The target is an IS66 family transposase from Rhizobium, or possibly one domain of it: MENVASDEVTLKLNIEDLEARLRSPALADSTVLRPKLERELFVMMERLDELIFPKLGYDPKQQPSDDSV

Its site is mostly helical, mixing hydrophobic side chains with acidic and basic ones, with a few loop residues alongside.

The binder is a 125-residue nanobody, numbered sequentially along the chain, and it starts as: QVQLVESGGGVVQTGDSLMLSCTVSGHISRLNLMGWFRQTPRKQREFVAAIWSTLDRPIYGNSVKGRFTVSRDNAKNMVYLRMNSLKPEDTAVYFCAVLDLSSREEFSLDKDSYWGQGTQVTVSS

Every structure here is computed, and each verdict on binding is a prediction drawn from those structures, not a measurement. Mutations are always in the binder, and each mutant is made from and compared with the template, the best design so far.

Following I59->D + L101->Y, how does predicted binding compare with the template's?

Result: It is worse. In CDR2, I59 rests against target D49 and F53, whereas aspartate loses that packing and puts a negative charge near D49, a likely source of repulsion. In CDR3, Y101 keeps leucine's contacts with target K12 and I52.

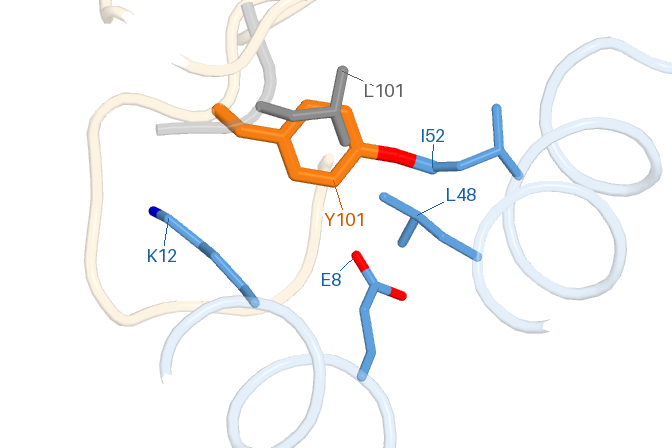
L101->Y near target E8, K12, L48 and I52, with the old side chain gray, the new one orange and target residues blue. Each close-up shows one of several predicted models, with close polar atoms joined by dashes; some don't hold up in repeat predictions, and the text doesn't count them.

Does R30->S + T54->I favour or disfavour predicted binding?

Result: It favours binding, and this mutant becomes the template. Serine in CDR1 removes a positive charge from beside target R23 and makes no steady contact. In CDR2, position 54 trades a hydrogen bond to target E19 for packing against E19, L41 and M45. Less repulsion and more hydrophobic burial could both contribute.

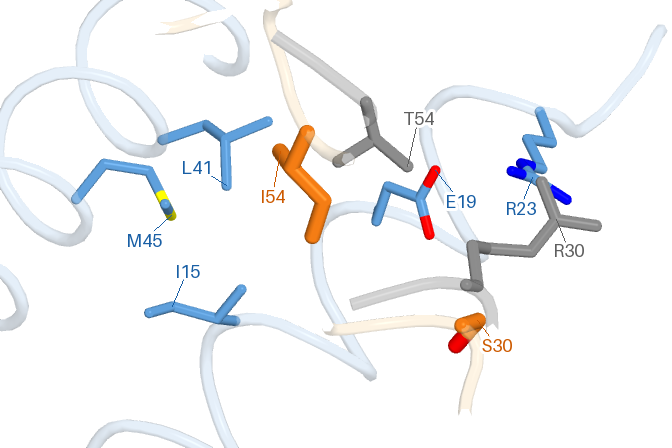
T54->I + R30->S with target I15, E19, R23, L41 and M45.

After L33->R + S102->L, is the binder predicted to attach better than before?

Result: No, far less well. In the template, L33 in CDR1 grazes target L56, and the backbone of S102 in CDR3 hydrogen-bonds to target K12. The mutant cannot be placed reliably, so its contacts are unknown, but a charge beside a hydrophobic patch is a plausible problem.

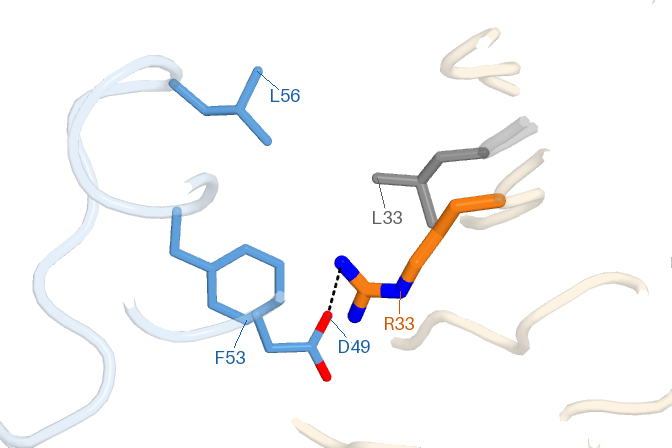
L33->R with target D49, F53 and L56.

Would W52->Y + I59->Y help or hurt the modelled interaction?

Result: Neither, really, so the template stays. Y52 in CDR2 preserves tryptophan's hydrogen bond to target D49 and its packing on M45 and L48, while exchanging I52 for F53. Y59 keeps target F53 and adds packing and a hydrogen bond with D49. Tyrosine, an aromatic hydrogen-bond donor, seems acceptable on this mixed surface.

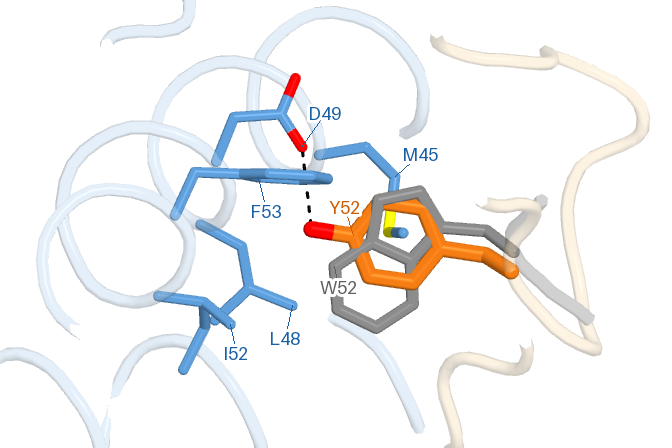
W52->Y with target M45, L48, D49, I52 and F53.

With L33->F + I59->M, how does the binder's predicted binding compare?

Result: It is worse. F33 skims target L56 just as leucine does, and M59 keeps target F53 while also reaching D49. Binder R57 stops packing against target D49, but the contacts offer no clear explanation.

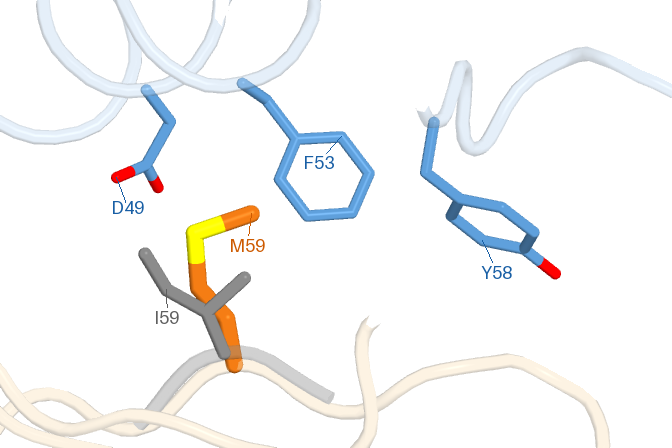
I59->M with target D49, F53 and Y58.

Is L99->I + L109->W expected to favour or disfavour binding?

Result: It disfavours binding. Both positions lie in CDR3. I99, like leucine, hardly reaches target L56. W109 keeps its predecessor's contact with L56, adds packing on target K55 and hydrogen-bonds to the K55 backbone. These added contacts leave the decline unexplained.

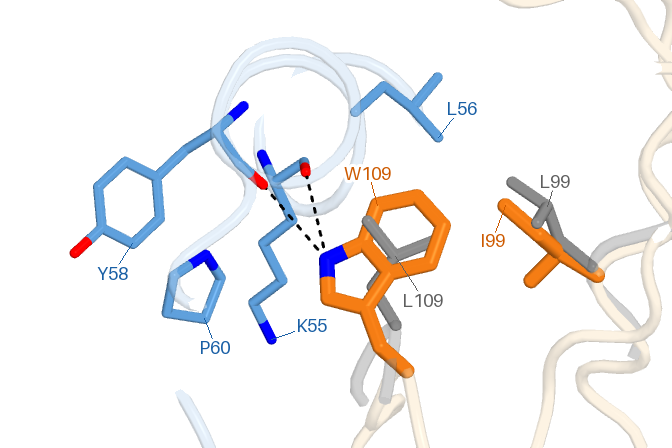
L109->W + L99->I near target K55, L56, Y58 and P60, with the old binder laid onto the new pose.

Does L101->H + F107->Y make the binder attach better in the model?

Result: No, it attaches less well. H101 still lies against target K12 and I52. Y107 in CDR3 retains the backbone hydrogen bonds to target E8 and K55 but loses phenylalanine's packing on I52 and K55. Both side chains become more polar, which may suit the surface around target I52 poorly.

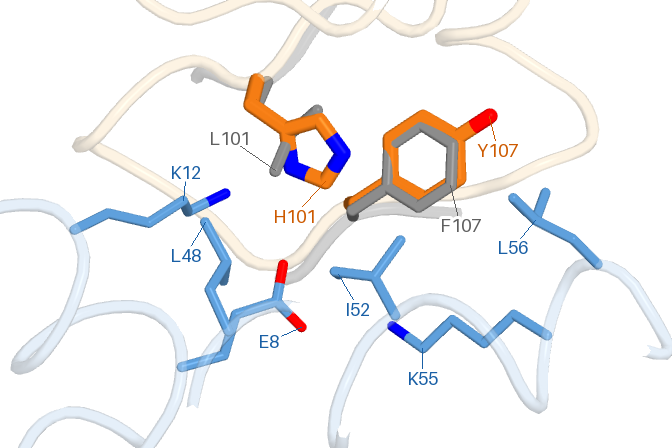
F107->Y + L101->H with target E8, K12, L48, I52, K55 and L56.

Would I54->A + S103->G be predicted to help or hurt?

Result: Hurt. Alanine keeps target M45 but gives up isoleucine's contacts with E19 and L41. In CDR3, S103 packs on target K12 and L13 and hydrogen-bonds to E16, whereas glycine only brushes them. Trimming both side chains probably leaves the interface underfilled.

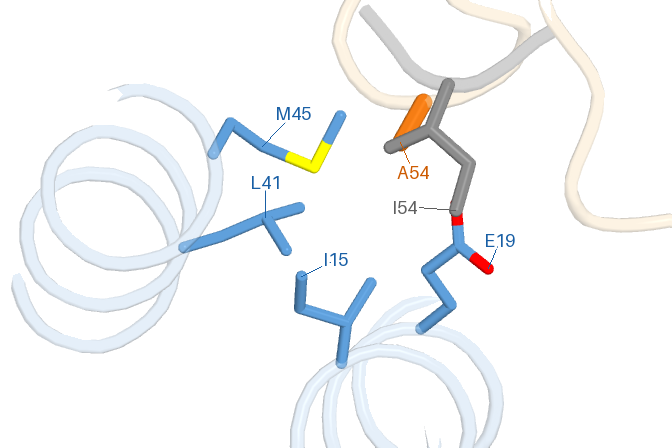
I54->A with target I15, E19, L41 and M45.

Following L31->D + I59->A, how does computed binding compare with the template's?

Result: It is far worse. The template sets L31 in CDR1 against target K12 and L48, and I59 against target F53. No trustworthy arrangement emerges for the mutant. Removing two hydrophobic supports, and adding an acid near target E16 and E19, may account for this.

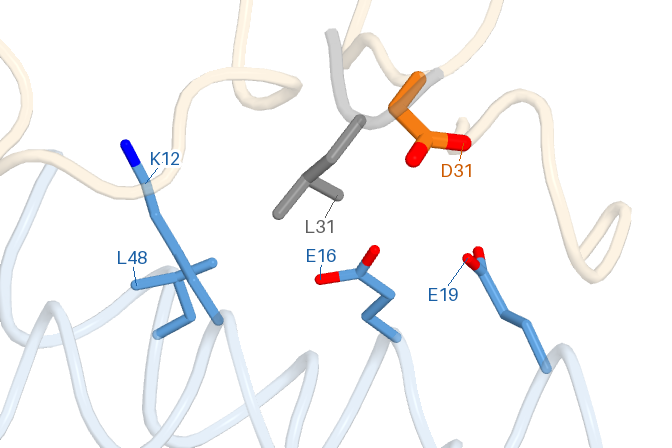
L31->D with target K12, E16, E19 and L48.

Does L31->T + F107->Y favour or disfavour binding in the model?

Result: It strongly disfavours binding. Threonine loses target K12 and L48 and only grazes E19. Y107 keeps its backbone hydrogen bonds and target I52, but stops packing on K55. The fall exceeds that of the earlier Y107 mutant, suggesting that position 31 needs hydrophobic bulk, although the accompanying mutations differ.

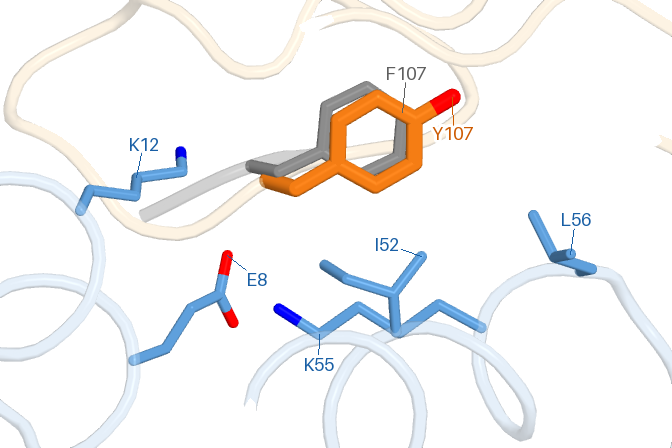
F107->Y with target E8, K12, I52, K55 and L56.

After L33->W + E106->A, is the binder expected to attach better?

Result: No, less well. W33 now packs on target F53 and L56. Alanine at 106 in CDR3 removes a like charge near target E8, but loses the hydrogen bond to S6 and packing on S6 and E8, touching only A5. That loss may outweigh the relief, or tryptophan may crowd its neighbours, since binder W52 loses target I52.

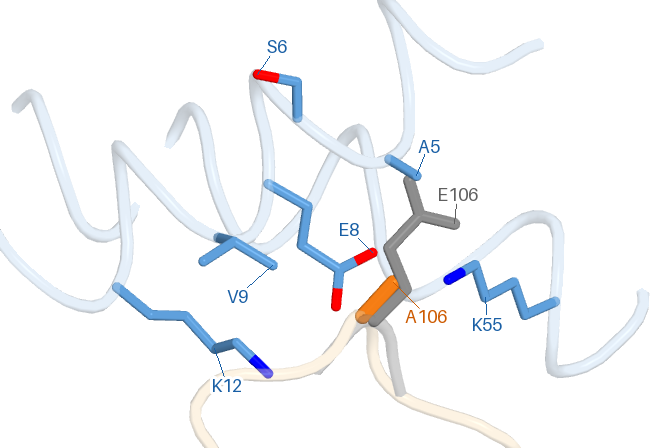
E106->A with target A5, S6, E8, V9, K12 and K55.

Would L99->F + S103->A help or hurt the predicted interaction?

Result: Help, and this mutant is the new template. F99 packs against target L56, which leucine scarcely reaches. A103 gives up the hydrogen bond to target E16 but packs on K12, L13 and E16. Binder L33, A50 and W52 also gain contact with target F53, so fuller hydrophobic coverage is a reasonable explanation.

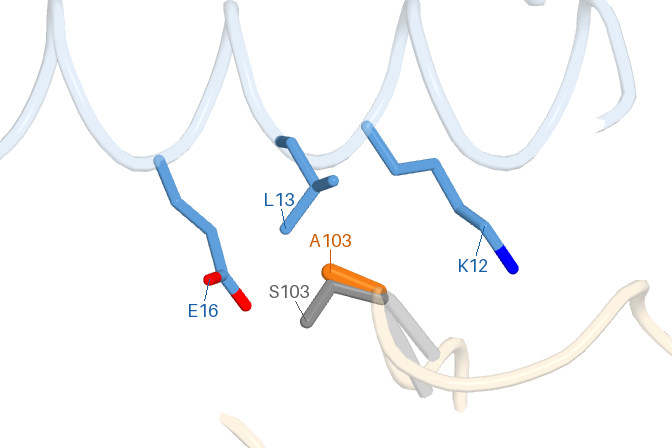
S103->A with target K12, L13 and E16.

With R57->Y + S102->Y, how does modelled binding compare?

Result: It is comparable, and the template is kept. R57 in CDR2 packs on target F42 and forms a salt bridge with D49. Tyrosine substitutes a hydrogen bond to D49 and spreads over F42, M45, E46 and D49, perhaps compensating for the lost charge. Position 102 keeps its backbone hydrogen bond to target K12.

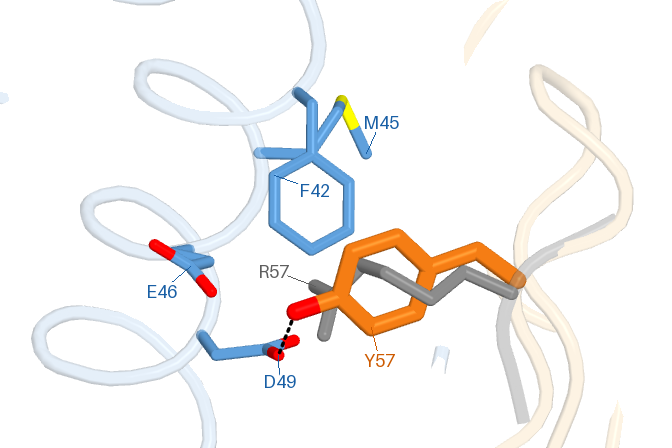
R57->Y with target F42, M45, E46 and D49.

Is L31->F + E105->G predicted to favour or disfavour binding?

Result: It does neither, so neither mutation is carried forward. F31 makes no steady contact here, losing leucine's target K12 and L48, and the contacts do not show why this costs so little. Position 105 in CDR3 bonds to target K12 through its backbone, which glycine can also do.

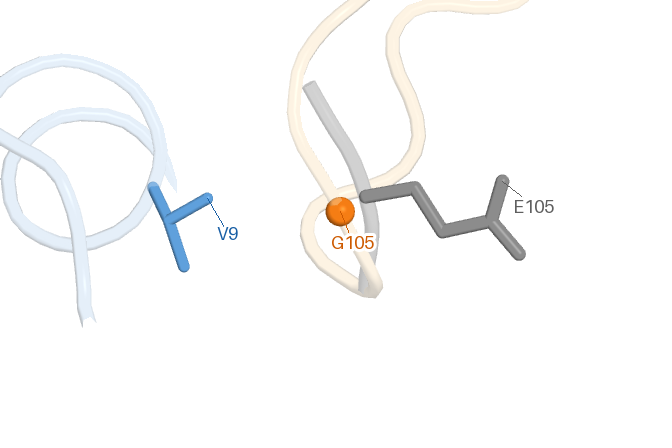
E105->G near target V9.

Does A50->K + L101->R leave the binder better attached in the prediction?

Result: No, it attaches far less well. In the template, A50 in CDR2 touches target F53, and L101 packs on target K12, L48 and I52. The mutant's position is too uncertain to read contacts from. Long, charged side chains probably fit these hydrophobic spots badly, and target K12 could repel the arginine.

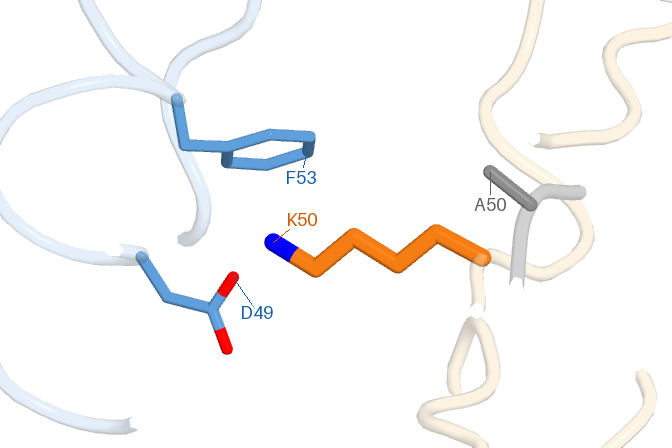
A50->K with target D49 and F53.

Would S29->G + L31->F be expected to help or hurt?

Result: Help, making this mutant the template. F31 keeps leucine's target K12 and L48 and adds I15 and E16, while binder I54 trades target E19 for I15. Position 29 makes no steady contact before or after. Since F31 finds no lasting partner when paired with G105, glycine at 29 may let CDR1 bend to seat the ring, though this is an inference.

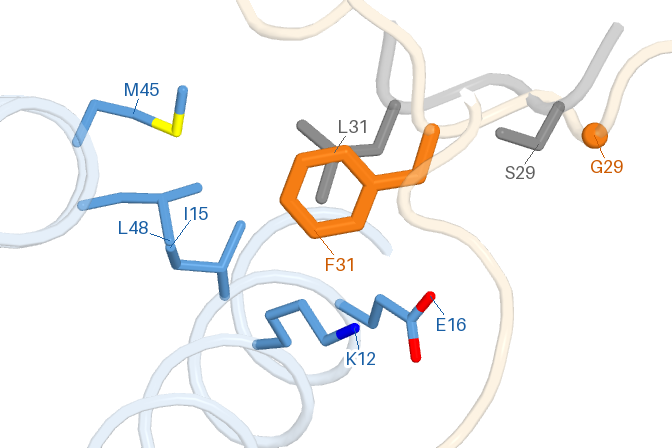
L31->F + S29->G with target K12, I15, E16, M45 and L48.

Following F31->Y + R57->M, how does predicted binding compare with the template's?

Result: It is far worse. Y31 keeps target K12, I15 and L48 but loses E16. Methionine retains arginine's packing on target F42 and M45, yet cannot form the salt bridge, which may leave D49 short of a polar partner.

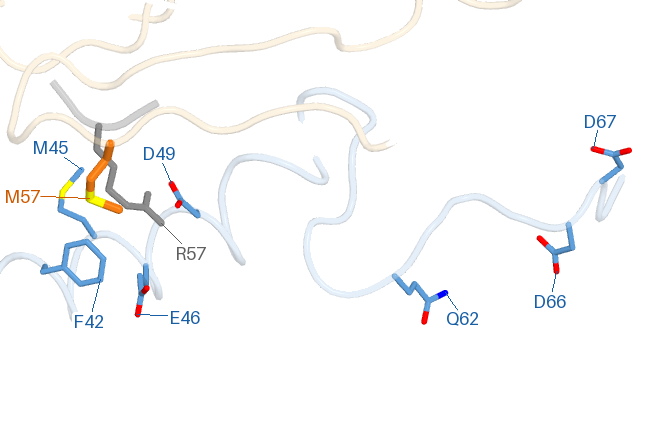
R57->M with target F42, M45, E46, D49, Q62, D66 and D67.

Does F31->Y + R57->I favour or disfavour computed binding?

Result: It disfavours binding. Y31 now holds target K12, E16 and L48 but loses I15. I57 also packs on target F42 and M45 without bonding to D49. Both Y31 mutants lack the salt bridge, so the hydroxyl's own effect is unknown, and the contacts do not explain why isoleucine fares less badly than methionine.

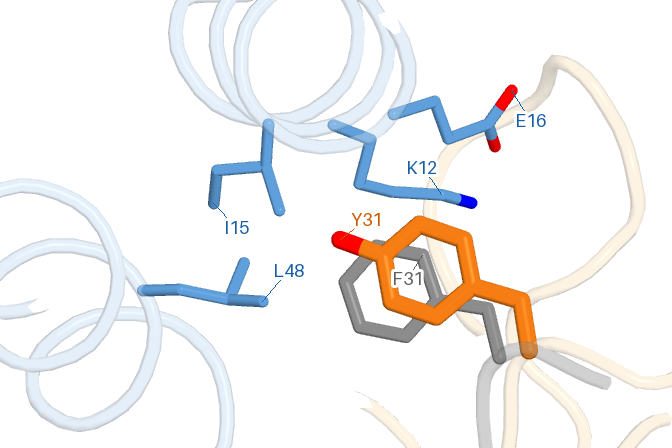
F31->Y with target K12, I15, E16 and L48.

The best design carries S29->G + R30->S + L31->F + T54->I + L99->F + S103->A. It has a confidently modelled interface and is predicted to bind far better than the start: QVQLVESGGGVVQTGDSLMLSCTVSGHIGSFNLMGWFRQTPRKQREFVAAIWSILDRPIYGNSVKGRFTVSRDNAKNMVYLRMNSLKPEDTAVYFCAVFDLSAREEFSLDKDSYWGQGTQVTVSS

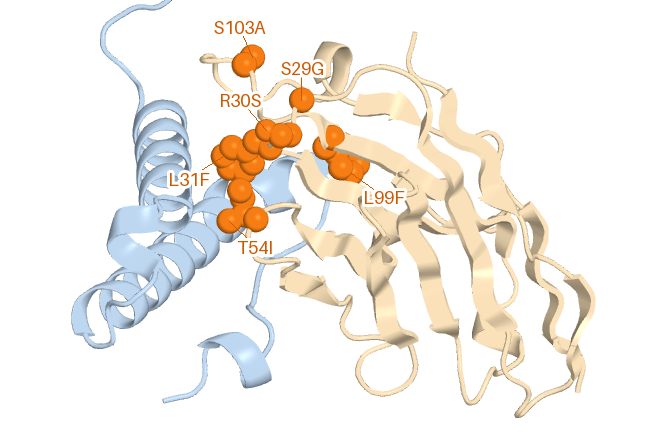
The final complex, with the target pale blue, the binder pale orange and side chains that differ from the start as orange spheres.

Because the mutations come in pairs, preferences at single positions remain inferences. The predictions favour broad hydrophobic coverage: binder F31 against target I15 and L48, I54 against I15, L41 and M45, L101 and F107 around I52, and F99 on L56. Target F53 is covered by binder L33, F47, A50, W52 and I59.

They also favour keeping the polar anchors. Target D49 takes a hydrogen bond from binder W52 and a salt bridge from R57, and tyrosine appears able to stand in at either position. The CDR3 backbone bonds to target E8, K12 and K55, while binder E106 bonds to target S6.

The predictions argue against charges at binder positions 31, 33, 50, 59 and 101, a positive charge facing target R23, shrinking 31 or 54, and a side chain at 57 that cannot bond to target D49. Bulk alone is not enough, since mutants with larger residues at 33 or 109 fare worse.